# Nanobody variants against a DUF3303 protein

The target was a DUF3303 domain-containing protein from the Terrabacteria group.

Target sequence: MATYLVVHTPREEDGDEARPSSRVRALAERHGGEEARPRWIRAWSPDLHDERIFSLWEAVNADEILKTIASFGFLDTMDAHPVNVREWGPSDVLAVDPE

Starting nanobody, numbered sequentially along its chain: QVQLVESGGALVQPGGSLRLSCAASGFSISDNFMRWYRQAPGKEREWVATIDGRNGATAYEDSVKGRFTISRDDARNTVYLQMNSLKPEDTAVYYCAKAERLFGRKWQIRSWGQGTQVTVSS

Here is the predicted structure of the unmutated complex.
């Protein structure tokens, strides 16, 4: 299993919807659990004027994520670009004793 | 529970001003996009203004730019719509909404208020 950051970029201007999308709920139900393959972990929406969406996934490979996103119809209006990432942060830096 | 309660709607004359309020509970407006919509009789609900609760950025529908101002009071968890230079075309029920930008590019409305009536008539 590998970690992927997916950058979602819209191809068309946003439209408004008066109701929550059932597709996003279905994605959460099918792929949000710890046992899901691929597993959707989290997403972020930037500031008002940045239309991109970022999502965090665990998957065997990028193709598994893209097939899943496509099966829920999310590639109809947005491109998705998975990036295989390795996590590291302050604790990882501080845990290494260089001297 | 998430709740949104709009208030401040009234009958006003053309050229008048009005301030709408949207009291939010069950979530923090400072973590969310908040949007105003309006619905005139026989028409679809349309977007009016947006505020990004995280940084205060705003956007407006073209017909209200320069006349309407969206703002917030984080301490009261309340969003406002100041409406100046009101026109008969602004007559509508005004709705406050908690919104997200999710997969699929569309704004997803997570919660609506009950609406407040604004009538602009000479």
């Amino acid at each position: 299993m590998a970690t992927y950051l997916v950058v979602h970029t819209p191809r068309e201007e946003d439209g408004d919807e008066a109701r929550p999308s059932s597709r996003v709920r279905a994605l959460a139900e099918r792929h949000g659990g710890e046992e899901a393959r691929p597993r959707w972990i989290r997403a972020w929406s930037p500031d008002l004027h940045d239309e991109r969406i970022f999502s965090l996934w665990e998957a065997v490979n990028a193709d598994e994520i893209l097939k899943t996103i496509a099966s829920f119809g999310f590639l109809d209006t947005m491109d998705a670009h998975p990036v295989n990432v390795r996590e590291w942060g302050p604790s990882d830096v501080l845990a290494v004793d260089p001297e | 529970q998430v709740q949104l309660v709009e208030s401040g709607g009234a009958l006003v004359q053309p050229g008048g001003s009005l301030r709408l309020s949207c009291a939010a509970s069950g979530f923090s407006i400072s973590d969310n996009f908040m949007r105003w919509y309006r619905q005139a009789p026989g028409k679809e609900r349309e977007w009016v203004a947006t505020i990004d609760g995280r940084n205060g950025a705003t956007a407006y529908e073209d017909s209200v730019k320069g006349r309407f101002t969206i703002s917030r009071d984080d301490a009261r968890n309340t969003v406002y719509l100041q409406m100046n230079s009101l026109k008969p075309e602004d007559t509508a029920v005004y709705y406050c909404a908690k919104a997200e930008r999710l997969f699929g590019r569309k704004w997803q409305i997570r919660s609506w208020g009950q609406g407040t009536q604004v009538t602009v008539s000479s």

All structures and binding effects here came from computation, not experiment.

## CDR3 and its supporting loops

The first variant, R101->L + R105->I + K106->R in CDR3, was expected to be a weaker binder than the starting design, which served as the baseline. Binder R101 had hydrogen-bonded to the target backbone at L48 and D50, R105 had done so at E12, and K106 had formed a salt bridge with target E17. The variant could not be placed reliably, but leucine and isoleucine side chains cannot donate hydrogen bonds, a plausible cost.

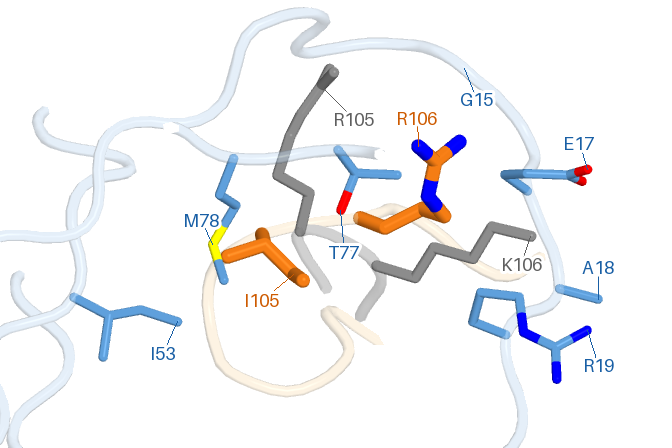
R105->I and K106->R, with old side chains in gray, new ones in orange, and target residues including G15, E17 and T77 in blue. In every panel, a dashed line is a polar contact in that particular model; the text follows the consensus of the predictions, so the two can differ.

F33->R + R105->Y + K106->T also gave a weaker predicted binder. In CDR1, F33 had rested against target D47 and L48. The new geometry was uncertain. A charge beside that leucine and the removal of two positive charges near the acidic target loop around E17 were both possible causes.

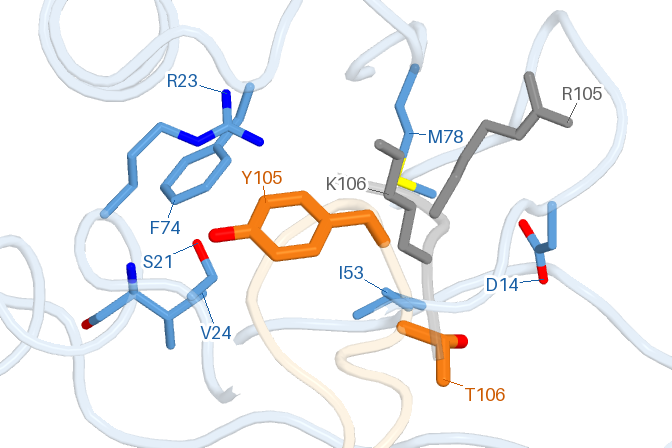
R105->Y and K106->T near target D14, R23 and M78, with the variant overlaid on the baseline pose.

With N55->V in CDR2, expected binding was about the same, and the edit was not kept. The asparagine had hydrogen-bonded to target D47, which valine only grazed. Binder R101 gained a hydrogen bond to the D47 backbone, while I109 lost its packing on target A18. The asparagine's bond therefore appeared dispensable.

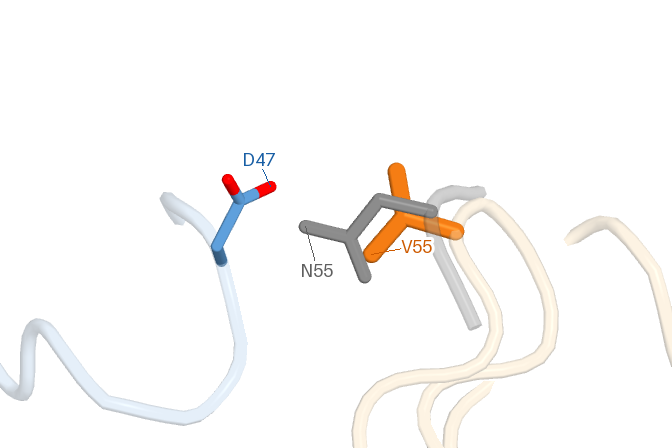
N55->V beside target D47.

Made alone, R101->L was expected to yield a weaker binder. No dependable pose emerged, but leucine lacks the guanidinium group with which arginine reached the backbone of target L48 and D50, as well as its positive charge beside E51. This edit was thus unfavorable even without its partners from the first variant.

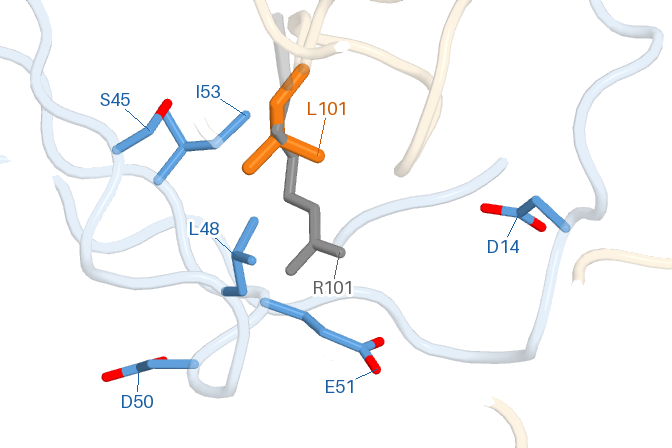
R101->L among target S45, L48, D50 and E51.

The CDR3 variant L102->V was expected to be a stronger binder and became the baseline. Leucine had packed against V24 in a target helix, whereas valine only brushed V24, I53 and M78. Binder Q108 gained packing on target P20, and I109 formed a backbone-to-backbone hydrogen bond with target E17, although R101 lost its bond to target S45 and R105 approached the like-charged target R23. The benefit may have come from the loop settling differently, more than from valine's own contacts.

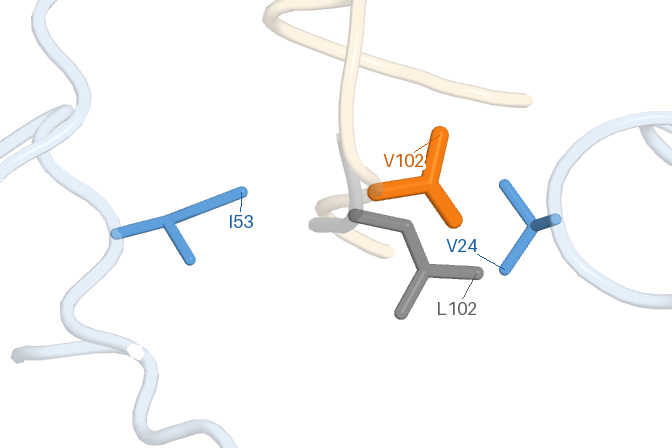
L102->V next to target V24 and I53.

## Around target L48 and E51

F33->V in CDR1 made the design a far weaker predicted binder. Phenylalanine had packed on target L48, but valine held no consistent target contact. Binder Y37 also lost its packing on target D16, and I109 its backbone bond to target E17. Valine was probably too short to fill the ring's place, loosening the neighboring contacts.

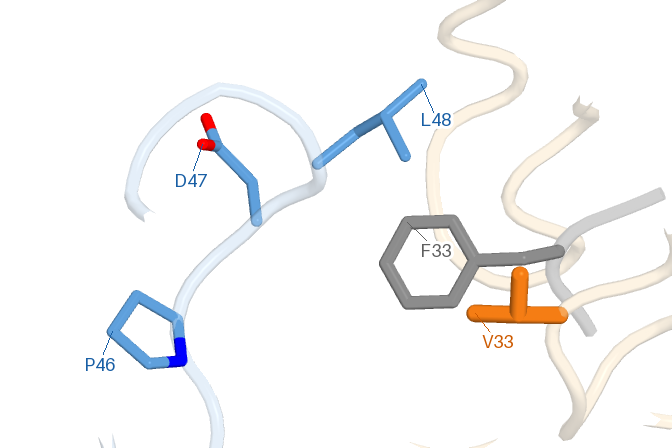
F33->V facing target P46, D47 and L48.

A much weaker binder was likewise expected from F33->L + K106->R + Q108->V. In the baseline, binder K106 now formed its salt bridge with target E51, and Q108 hydrogen-bonded to the backbone of target S21. The edits removed both that glutamine's amide and the ring beside target L48. Without a trustworthy pose, their shares of the loss remained unclear.

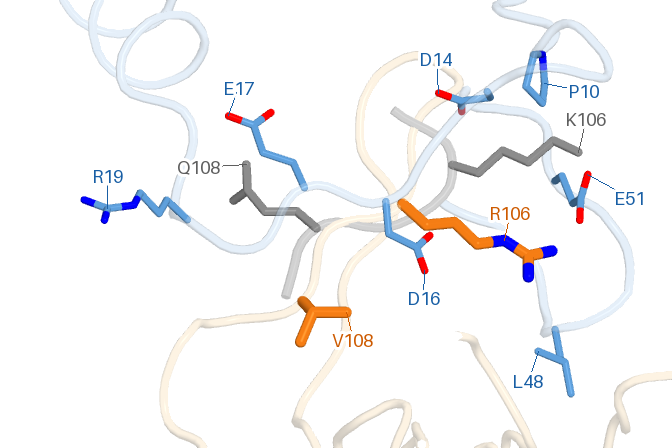
K106->R and Q108->V superimposed on the baseline pose, near target P10, E17 and E51.

For R101->L + R105->G + Q108->E, the prediction was a far weaker binder. Binder R101 had bonded to the target backbone at D47, L48 and D50, and R105 had paired with target E17. The variant's position was unresolved, but removing two arginines and adding a glutamate plausibly made CDR3 a poorer match for these acidic loops.

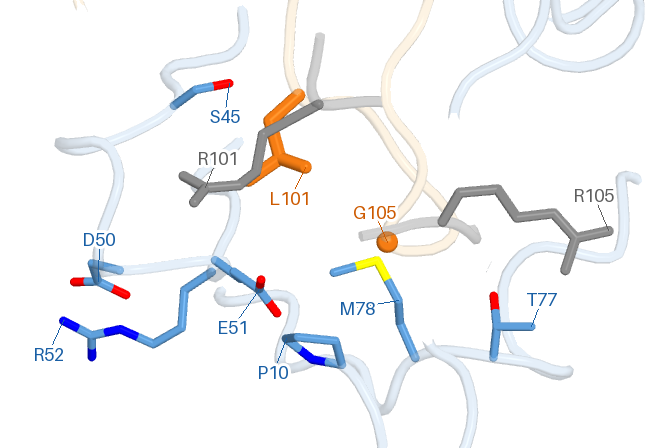
R101->L and R105->G with target S45, D50, E51 and T77.

## The CDR3 tip and the surrounding rim

F33->M + T50->L + F103->Y, one edit in each CDR, was expected to produce a far weaker binder. Binder F33 and T50 had both packed on target L48, while F103 sat in a pocket formed by target strand residues H8, W40, I53 and S55 and helix residues L27 and F74. Burying a tyrosine hydroxyl can be costly, but with no reliable structure, disturbed packing at L48 was an equally reasonable explanation.

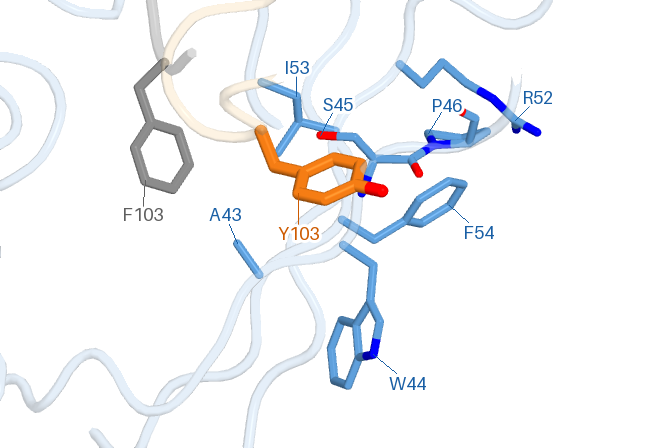
F103->Y overlaid on the baseline pose, with target A43, S45 and I53.

Predicted binding also fell sharply with G104->F + R105->G + K106->R. The backbone of binder G104 had hydrogen-bonded to target T77, and the next two residues had formed salt bridges with target E17 and E51. Glycine permits backbone angles that other residues resist, so shifting it along CDR3 may have distorted the tip, though the model was too uncertain to show this.

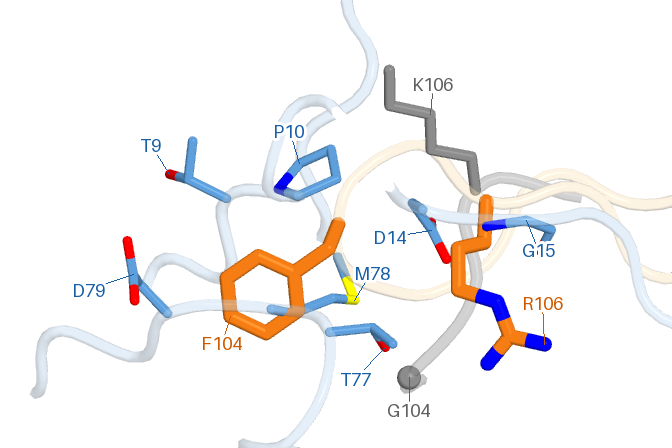
G104->F and K106->R laid onto the baseline pose, near target P10, D14 and T77.

The variant R35->Y + R54->N + N55->S was expected to be a much weaker binder. R35 in CDR1 had formed a salt bridge with target D16. In CDR2, R54 had bonded to the backbone of target P46, and N55 now only skimmed target D47. No new contacts could be assigned, and the missing salt bridge was a likely but unisolated cause.

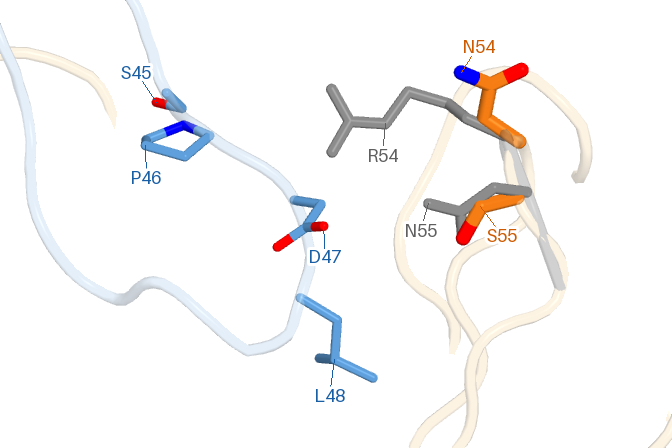
R54->N and N55->S beside target S45 to L48, with the variant placed on the baseline pose.

A57->D + V102->R + R110->Y gave a stronger predicted binder, and all three edits were carried forward. In CDR3, R102 packed on target V24 and Y110 on target P20, where their predecessors had made only glancing contact. Binder R105 also gained a salt bridge with target D14. In CDR2, D57 kept alanine's contact with target L48 but sat near the like-charged D47.

Aromatic rings often stack well on proline, and arginine's long aliphatic stem can pack on valine, so either might have offset that repulsion. No single edit could be credited, but position 102 evidently did not have to be small.

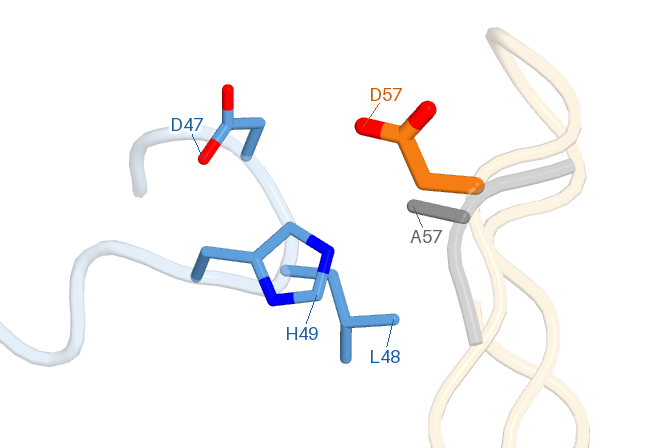
A57->D near target D47, L48 and H49.

## The pocket and the acidic loop

R54->Q + F103->W + K106->G was expected to be a stronger binder and replaced the baseline. W103 retained phenylalanine's pocket contacts, reached target V24 and W57 as well, and hydrogen-bonded to target H8. Binder Q54 gave up the bond to target P46, and G106 lost the salt bridge with target E51, while the backbones of R105 and W107 gained bonds to target E17 and D16, respectively. The larger indole probably filled the pocket better, and glycine may have let the loop adjust, but the edits were not tested separately.

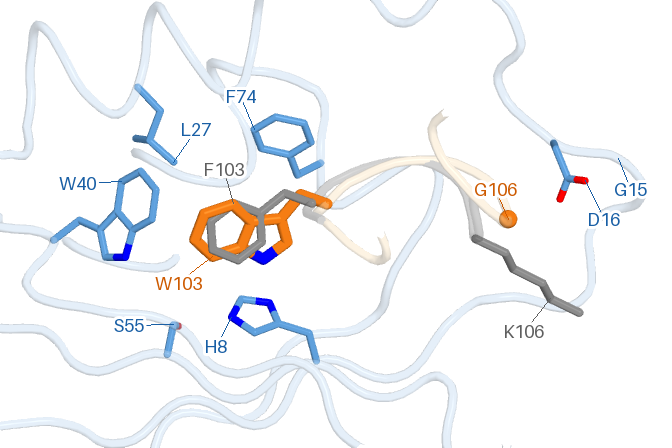
F103->W and K106->G with target H8, G15, D16, W40 and F74.

With N55->Q + D57->N + G104->Y, a far weaker binder was expected. The two CDR2 residues had contributed little beyond lying near target D47, and binder G104 had lightly touched target E17, F74, T77 and M78. The variant had no well-defined pose. As with phenylalanine earlier, a ring at 104 may have crowded or strained the tip, although both cases included other edits.

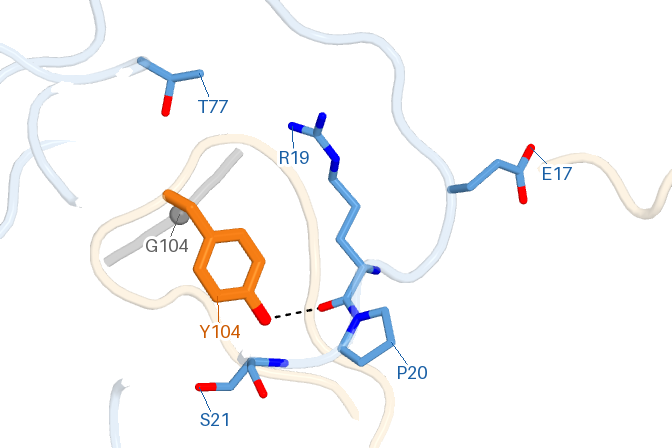
G104->Y among target E17, P20, S21 and T77.

The CDR3 edits R105->N + G106->Y + Y110->L produced a much weaker predicted binder. R105 had lain along target E13, G15 and E17 and bonded to the D14 backbone, whereas the shorter asparagine scarcely reached E17 and E51. Y106 packed on target S21, but L110 lost hold of target P20. Binder Y37 and W107 both lost hydrogen bonds to target D16, and renewed CDR2 contacts apparently did not compensate.

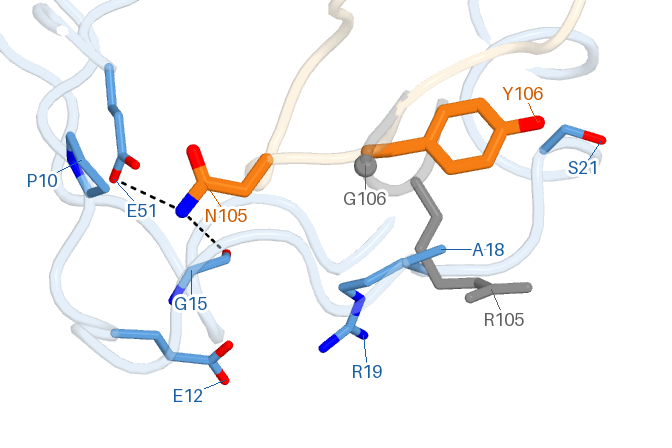
R105->N and G106->Y near target G15, S21 and E51, with the baseline binder laid onto the variant's pose.

On its own, W107->N in CDR3 was expected to make a far weaker binder. Tryptophan had packed on target D16 and L48, bridging two target loops, while its backbone bonded to D16 and E17. The new arrangement could not be established, but asparagine was presumably too small and polar to serve as that bridge.

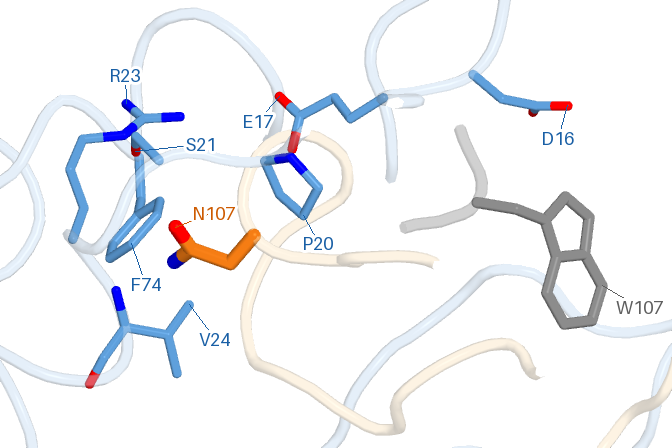
W107->N overlaid on the baseline pose, near target D16, E17 and P20.

## The whole interface

The best design carried R54->Q + A57->D + L102->R + F103->W + K106->G + R110->Y relative to the start. It was expected to be a far stronger binder, and its interface was modelled with confidence.

Final sequence: QVQLVESGGALVQPGGSLRLSCAASGFSISDNFMRWYRQAPGKEREWVATIDGQNGDTAYEDSVKGRFTISRDDARNTVYLQMNSLKPEDTAVYYCAKAERRWGRGWQIYSWGQGTQVTVSS

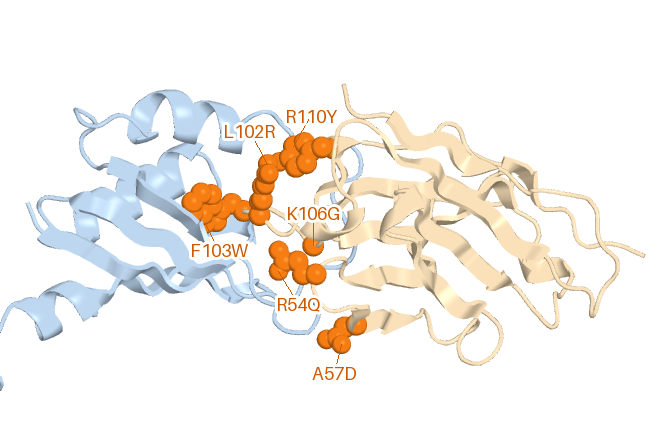
The final complex, with the target in pale blue, the binder in pale orange and side chains that differ from the start as orange spheres.

Against this target, the predictions favored a CDR3 with large aromatic side chains: W103 in the pocket around target H8, W40 and F74, W107 between target D16 and L48, and Y110 on target P20. In CDR1, the F33 ring supported them by packing on target L48. Binder arginines at 35, 101 and 105 met the acidic loops, and the backbones of 105, 107 and 109 bonded to target E17. The best design had glycine at 104 and 106, while positions 55 and 102 tolerated different chemistries.

Single edits argued most directly against shrinking F33 or W107, or replacing R101 with leucine. Combined edits suggested, less firmly, avoiding bulk at 104 and the loss of arginine at 35 or 105.